# Fitting an Antibody Fv to an FHA Domain Surface, Edit by Edit

The surface covered here belongs to an FHA domain-containing protein from Phycisphaerae. Much of it is greasy, with an arginine close by and a lysine-bearing loop further along. FHA domains are best known for recognizing phosphothreonine.

Target sequence: MSYWLVMKTADAGERPFPISKERTVIGRGPRSDLRIAMPTVAQRHCELILRKDELQLTDLGSDEGTLRNGHRVEHAKLGHSDQLTVGPITFEVRVTRESPGALPELKTGRKASPDPTP

The binder is an antibody Fv, with heavy chain HC and light chain LC. Residues are numbered sequentially along each chain as shown.

Starting Fv: VH: QVQLKQSGPGLVQPGGSLSITCTVSGFPLATSEIHWVRQSPGKGLEWLGVIIEYGILMYNTPFTSRLSINKDNSKSQVFFKMNSLQSNDTAIYYCARRERVGDTYFAYWGQGTLVTVSA VL: DIQMTQSPVILSVSPGERVSFSCRASQSISNKLHWYQQRTNGSPRLLIKYASELVSGIPSRFSGSGSGTDFTLSINSVESEDIADYYCQQFSLTVFTFGAGTKLELK

Here is the predicted structure of the unmutated complex.
Amino acid sequence: MSYWLVMKTADAGERPFPISKERTVIGRGPRSDLRIAMPTVAQRHCELILRKDELQLTDLGSDEGTLRNGHRVEHAKLGHSDQLTVGPITFEVRVTRESPGALPELKTGRKASPDPTP
Amino acid sequence: QVQLKQSGPGLVQPGGSLSITCTVSGFPLATSEIHWVRQSPGKGLEWLGVIIEYGILMYNTPFTSRLSINKDNSKSQVFFKMNSLQSNDTAIYYCARRERVGDTYFAYWGQGTLVTVSA
Amino acid sequence: DIQMTQSPVILSVSPGERVSFSCRASQSISNKLHWYQQRTNGSPRLLIKYASELVSGIPSRFSGSGSGTDFTLSINSVESEDIADYYCQQFSLTVFTFGAGTKLELK
């Protein structure tokens, strides 16, 4: 199984972030594996631990808290379609079954305007 | 119209740092992503990293320990910094933009900034 | 990572000749292969997106073909302004990878 955090973009697209490490730290600081450079995100905000059958979430002492499906948690399990909120960003957890690194189905964003010129 | 304009060239001593500002126009930086690519004689074109919405950062693995990208949405500026430079970091550095999220090509490029690391 | 191999390293041609550039991916990338031109002292310029789609404003003498692992950029009748380096590029799993380039020069 492969786990992904998917965020919606302002142009109506989706951006996936693979969860490929045994431990993934989310935070503002330089030691974070997923780095979110926003003031409302702690240096080390939360972490994801990838287990055989599950993704475990732990808050690492953030002031703003870590939300699972809109509720502040210290520890939680994350499954397909669960929402993880860190600061201003809500990710949707997506699980793909087949091969490692297989991308989930994603929405494409709106095209920038105007078209480029050489 | 979309434009990416970069600050001018730099000379850096070994072990020093480079800093480049990419000033953008023709699109809102806050909801966009800006990629960085360099071109060196030894390695050709290399993707370095990206800053996207909410200041989310993704760095190419070899550069994660010494690369720092920030932005100021109100000034439409992206700031690229790389530390601990060596002679093989001599390159032209570009900021670049895709047309939209999901595209796999770079439609818009800055003019490039030559950074020379003295021997 | 997916490796991109371009050949030849240098193409030497006379104006008006047809020329082809080769790009090979180490794994299938479907049609997600893009071609750039770079003139001396210039930035990369997108020519072809998604293997065969000519970018608006690019002369029709440029064309692209291929899918999977083998891709070709062609110039039907080379003009002096086409003297440049040419790069292919792909994107996979959050990493953008470029070929080493092919230099087009006049005989």

All structures and rankings below are computed predictions; none has been measured in a laboratory.

In the starting model, the second heavy-chain loop, CDR-H2, covers the greasy patch. HC Tyr54 and HC Ile56 lie against target Met7 and Ile89, while HC Ile52 and HC Met58 reach target Phe17. HC Glu33 forms a salt bridge with target Arg15, and HC Glu99 forms another with target Lys111. The light chain contributes little, mainly LC Leu93 against target Gly101. This Fv is the first reference; an edited design replaces it only by ranking higher.

## HC Tyr54→Thr / Ile56→Thr

This design is strongly disfavored by the calculation, so the reference stays. Both residues sit in CDR-H2. In the reference, Tyr54 packs against target Met7, Met38, Pro88 and Ile89, and Ile56 against Met7, Phe17, Ile36 and Ile89. The model cannot place either threonine with confidence. Threonine is smaller and more polar than either original, which probably suits this greasy surface poorly, though the pair does not show which loss matters more.

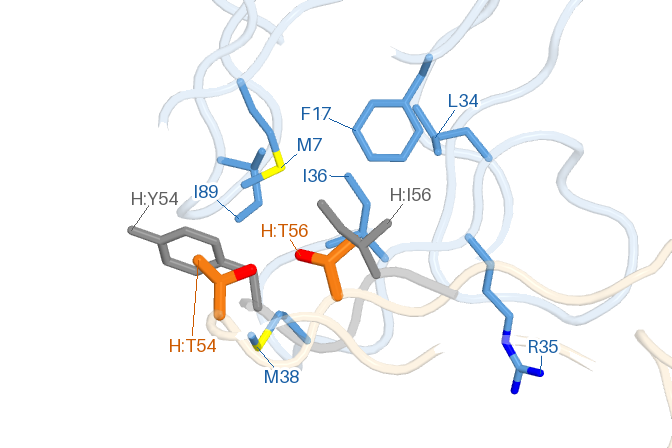
Close-up of HC Tyr54→Thr / Ile56→Thr near target Met7, Phe17, Ile36 and Ile89, with the old side chains in gray, the new ones in orange and the target residues in blue. Throughout, dashed lines are the polar contacts of just the one model drawn; some don't hold up in repeat predictions, and the text doesn't count them.

## HC Ile52→Gln

The edited design ranks lower, and the reference is kept. Ile52, also in CDR-H2, rests on target Arg15 and Phe17. Glutamine has no reliable position in the model, so its contacts cannot be read. A polar side chain beside Phe17 may be part of the cost.

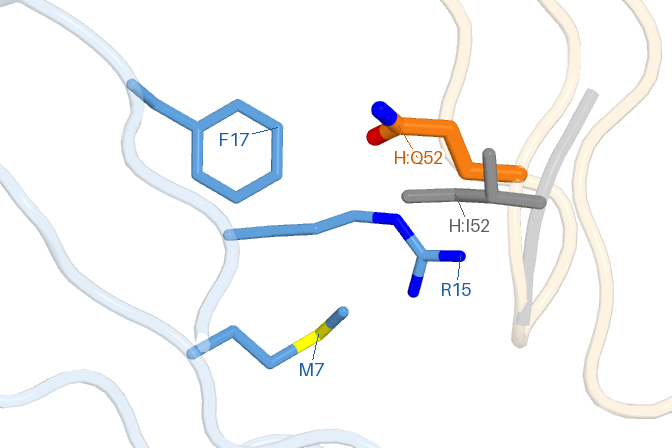
Close-up of HC Ile52→Gln near target Met7, Arg15 and Phe17.

## HC Ile52→Ala

At the same position, alanine ranks level with the reference and is not carried forward. It still touches target Arg15 but gives up Phe17, while HC Met58 gains a contact with target Leu34. That gain may offset the smaller side chain, so the Phe17 contact at position 52 looks dispensable here.

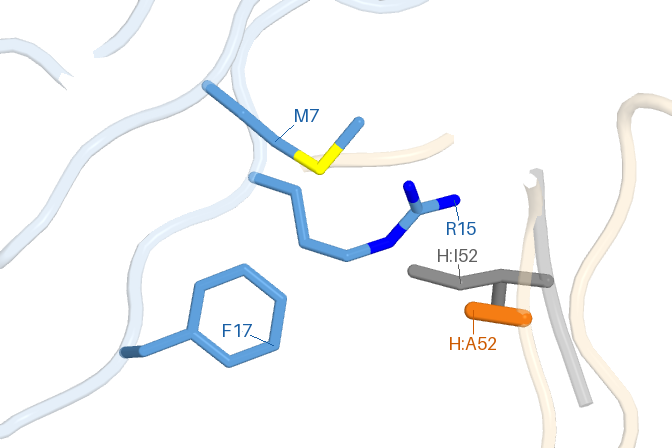
Close-up of HC Ile52→Ala near target Met7, Arg15 and Phe17.

## HC Glu99→Asp / LC Thr94→Asp

The calculation favors this design, which becomes the new reference. In CDR-H3, Glu99 had a salt bridge to target Lys111 and a backbone-to-backbone hydrogen bond with Ala112; Asp99 keeps only a faint touch on Ala112. In CDR-L3, Thr94 had no lasting contact, whereas Asp94 forms a salt bridge with target Arg15 and packs against Pro18.

Elsewhere, HC Met58 gains Leu34, while HC Ile52 loses Arg15, HC Ile56 loses Ile89 and HC Arg100 loses Thr108. The new charge pairing is a plausible source of the gain, but the two edits are not separated.

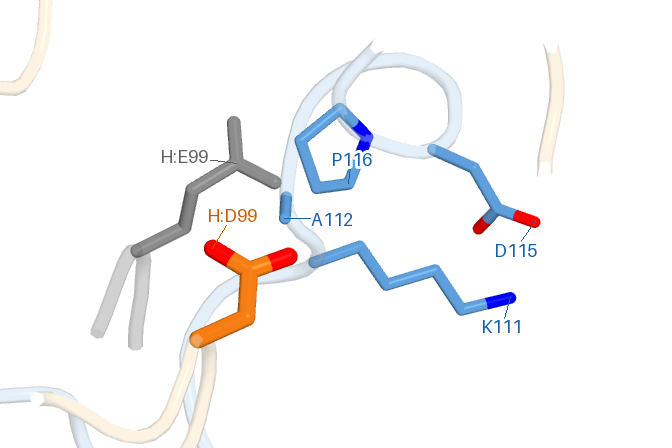
Close-up of HC Glu99→Asp near target Lys111, Ala112, Asp115 and Pro116.

## HC Ile52→Leu

Leucine at position 52 is strongly disfavored, and the reference is unchanged. Ile52 now packs against target Phe17 alone, and the model gives leucine no dependable placement. Leucine is as greasy as isoleucine and equal in size, so neither property accounts for the drop; the contacts leave it unexplained.

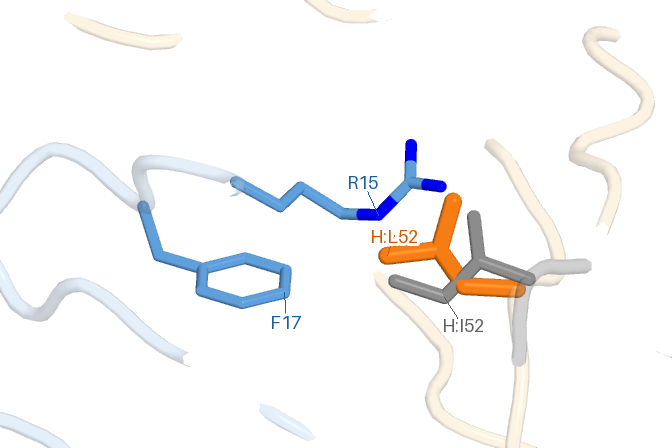
Close-up of HC Ile52→Leu near target Arg15 and Phe17.

## HC Glu33→Ile

This design ranks far lower than the reference, which remains in place. Glu33, in CDR-H1, holds a salt bridge with target Arg15. Isoleucine carries no charge to replace it and is not confidently placed. Losing a negative partner for Arg15 is the likely reason.

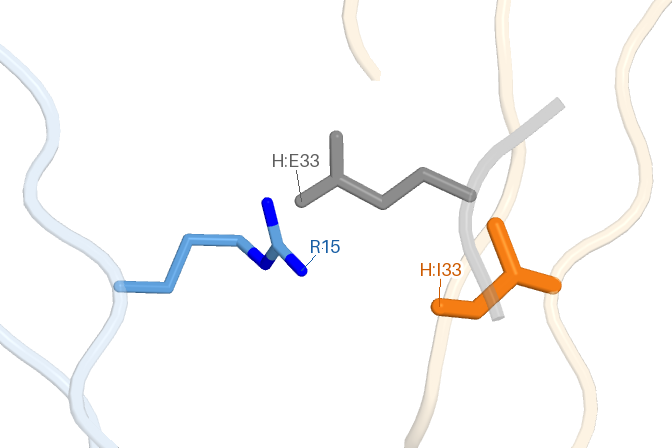
Close-up of HC Glu33→Ile near target Arg15.

## HC Gly102→Thr

Favored by the calculation, this edit is carried forward in a new reference. Gly102 sits in CDR-H3 without a steady partner on the target. Threonine adds only a marginal touch on target Thr108, too little to explain the improvement.

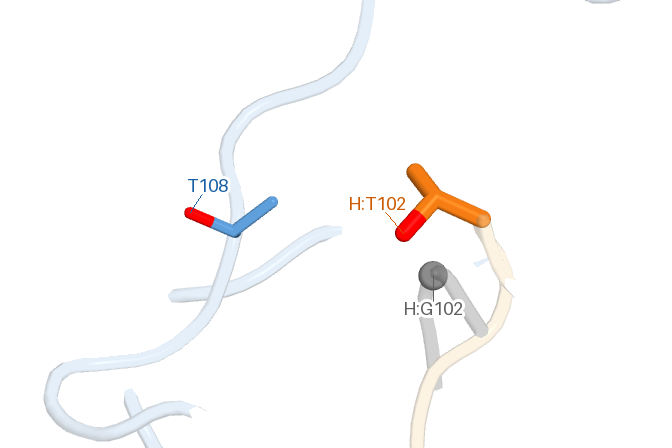
Close-up of HC Gly102→Thr near target Thr108.

## HC Tyr54→Phe / LC Asp94→Ser

The calculation strongly disfavors this combination, and the reference holds. Phe54 keeps the packing of Tyr54 on target Met7 and Ile89, lacking only the hydroxyl group. Ser94 still rests on Pro18 but loses the salt bridge with Arg15. HC Arg100 gains a contact with Lys111, two positive residues together. The missing charge pair may contribute, but the design cannot divide the penalty between its edits.

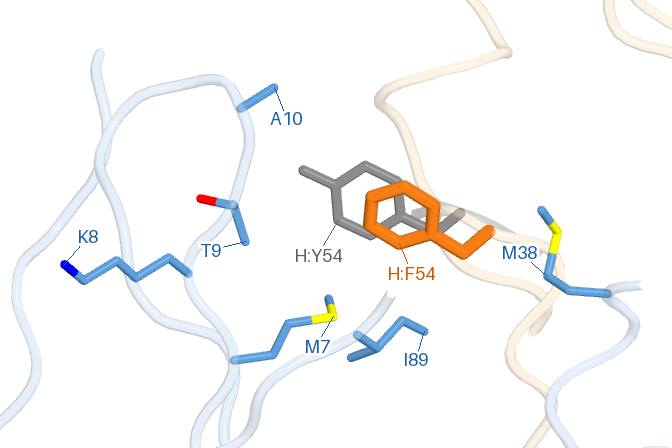
Close-up of HC Tyr54→Phe near target Met7, Thr9, Met38 and Ile89.

## LC Ser92→Arg

Here the ranking is essentially even, so the reference does not change. Ser92, in CDR-L3, grazes target Gly101; arginine grazes Pro100 instead. Despite its greater size and positive charge, the new side chain finds no substantial partner, which fits the flat result.

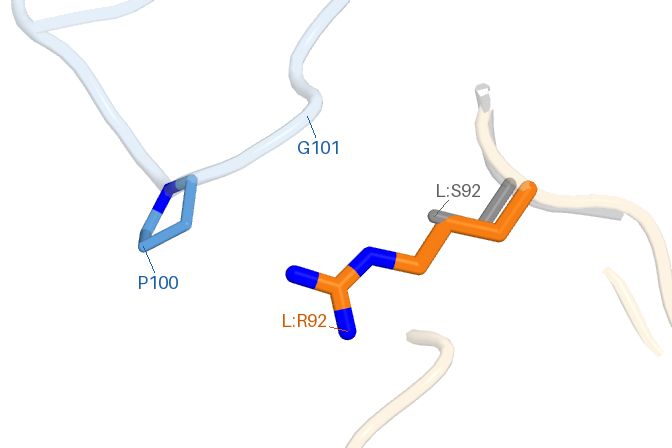
Close-up of LC Ser92→Arg near target Pro100 and Gly101.

## HC Tyr54→Glu / LC Ser56→Lys

This design ranks lower and is set aside. Glu54 gives up the packing on target Met7 and Ile89 for a slight touch on Met38. In CDR-L2, position 56 only brushes Pro118, before and after.

Around them, the HC Gly55 backbone gains a hydrogen bond with the Ala37 backbone, and the HC Thr64 side chain gains one to the backbone of Pro30. Against that, HC Glu53 loses Ala10, HC Ile56 loses Phe17 and HC Met58 loses Leu34. A charged side chain on a greasy patch is a likely handicap, though the lysine edit travels with it.

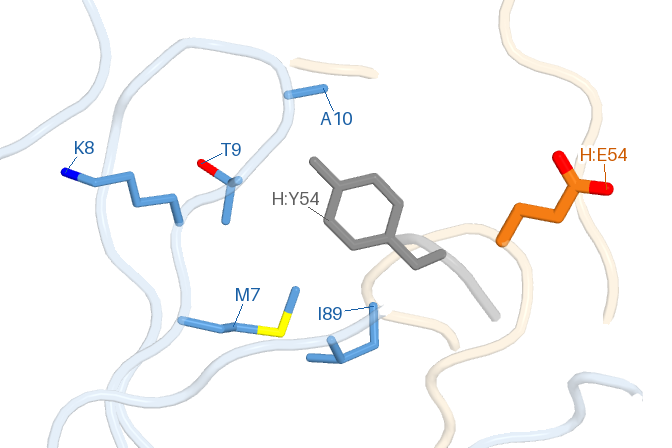
Close-up of HC Tyr54→Glu near target Met7, Thr9, Ala10 and Ile89.

## HC Ile56→Pro

Proline at position 56 is strongly disfavored, leaving the reference as it was. Ile56 packs against target Met7, Phe17 and Leu34, but the model finds no trustworthy placement for proline. Proline is also nonpolar, so polarity is not the issue; its smaller, more rigid side chain may fill the space less well.

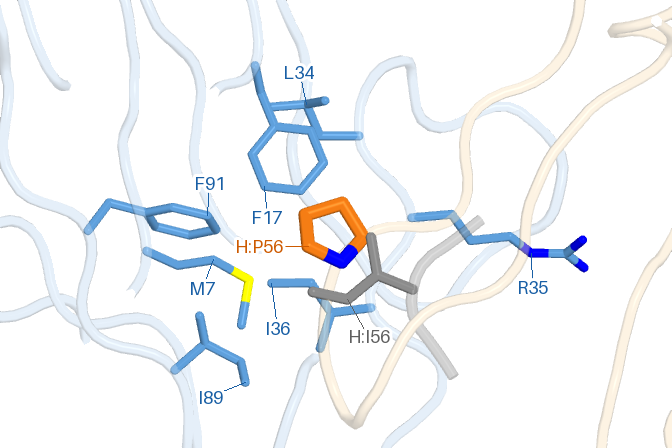
Close-up of HC Ile56→Pro near target Met7, Phe17, Leu34 and Ile89.

## LC Lys32→Tyr

The tyrosine design ranks higher and becomes the reference. Lys32, in CDR-L1, has no steady contact. Tyr32 packs on target Gly101 and Ala102, and its side chain hydrogen-bonds to the backbone of Leu103.

LC Phe91 also gains Leu103, and the HC Gly55 backbone pairs with that of Ala37, while HC Met58 loses Leu34. An aromatic side chain that can also hydrogen-bond appears well matched to this loop.

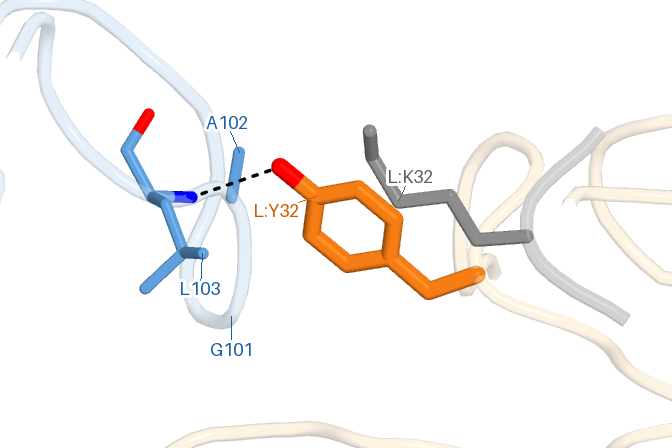
Close-up of LC Lys32→Tyr near target Gly101, Ala102 and Leu103.

## LC Leu93→Met

Methionine ranks about equal to leucine, so the reference stands. Leu93, in CDR-L3, packs on target Pro18, Ser20 and Gly101. Met93 keeps all three and adds Pro100. Both side chains are greasy and similar in size, consistent with the tie.

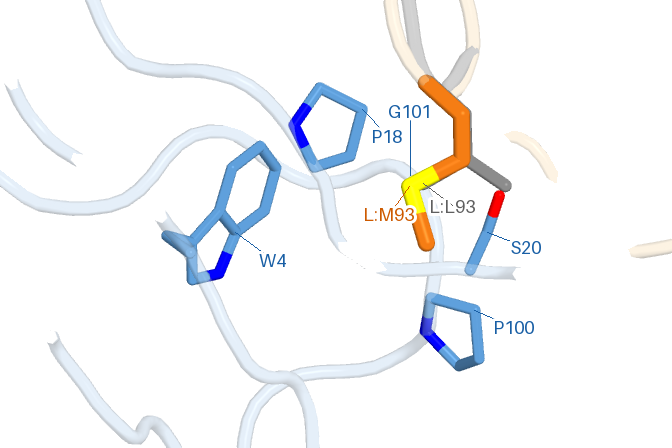
Close-up of LC Leu93→Met near target Pro18, Ser20, Pro100 and Gly101.

## HC Gly55→Asn

This edit is favored and enters the reference. Gly55, in CDR-H2, already pairs backbone to backbone with target Ala37. Asn55 retains that bond, adds a hydrogen bond from its side chain to the Ala37 backbone, and packs on Ala37 and Met38. Glycine has no side chain to offer such contacts, a likely reason for the gain.

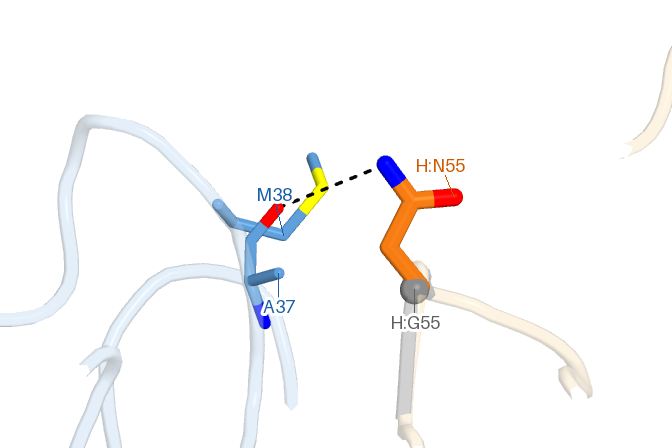
Close-up of HC Gly55→Asn near target Ala37 and Met38.

## HC Thr102→Asp / LC Val55→Thr

The calculation disfavors this design, and the reference is retained. Asp102 makes the same faint touches as Thr102, on target Leu103, Leu106 and Thr108. LC position 55, in CDR-L2, has no steady contact with either residue.

The visible losses lie elsewhere: HC Tyr54 leaves Pro88, HC Val101 leaves Pro16, and the HC Asn55 side chain loses its hydrogen bond to Ala37. LC Asp94 regains packing on Pro18. A negative charge near two leucines may be unhelpful, but the edits are not separated.

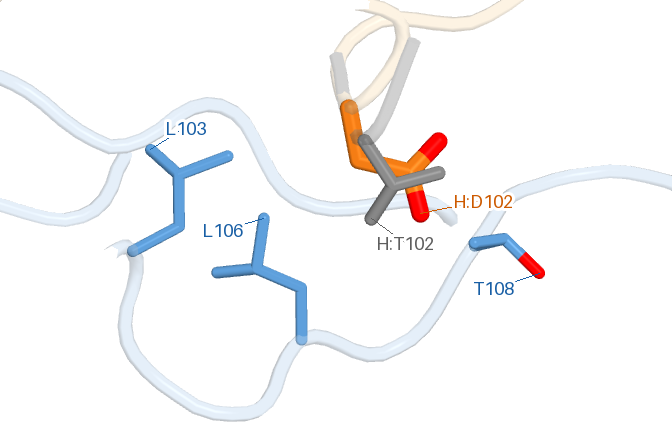
Close-up of HC Thr102→Asp near target Leu103, Leu106 and Thr108.

## The best design

The best design is the reference carrying HC Gly55→Asn, HC Glu99→Asp, HC Gly102→Thr, LC Lys32→Tyr and LC Thr94→Asp. It ranks far higher than the starting Fv, and its modelled interface is confident.

Final Fv: VH: QVQLKQSGPGLVQPGGSLSITCTVSGFPLATSEIHWVRQSPGKGLEWLGVIIEYNILMYNTPFTSRLSINKDNSKSQVFFKMNSLQSNDTAIYYCARRDRVTDTYFAYWGQGTLVTVSA VL: DIQMTQSPVILSVSPGERVSFSCRASQSISNYLHWYQQRTNGSPRLLIKYASELVSGIPSRFSGSGSGTDFTLSINSVESEDIADYYCQQFSLDVFTFGAGTKLELK

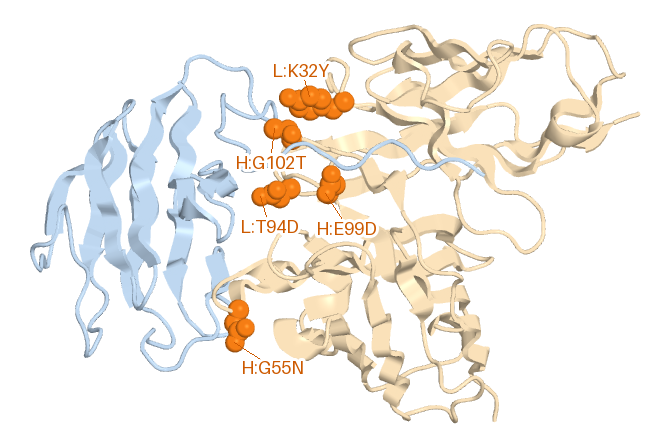
The whole final complex, with the target in pale blue, the binder in pale orange and the side chains that differ from the start as orange spheres.

## What this target wants from a binder

The predictions favor a greasy CDR-H2 over target Met7, Phe17 and Ile89. Isoleucine at HC 56 is the clearest case, since proline alone is costly there. Tyrosine remains the choice at HC 54, although every alternative arrived with a second edit. At HC 52, isoleucine and alanine rank alike, while glutamine and leucine fall behind, so greasiness alone is no guide.

Target Arg15 calls for negative charge. Glutamate at HC 33 is the safer lesson, with isoleucine as its only tested replacement; aspartate at LC 94 looks helpful but was never tested alone. Asparagine at HC 55 suits the Ala37 backbone, and tyrosine at LC 32 suits the loop from Gly101 to Leu103. Threonine is favored over glycine at HC 102 for reasons the contacts do not reveal, and aspartate there is doubtful. LC 92 and LC 93 tolerate the changes tried.

The predictions advise against placing polar or charged groups on the greasy patch, removing the negative partners of Arg15, or assuming that a similar side chain will substitute safely.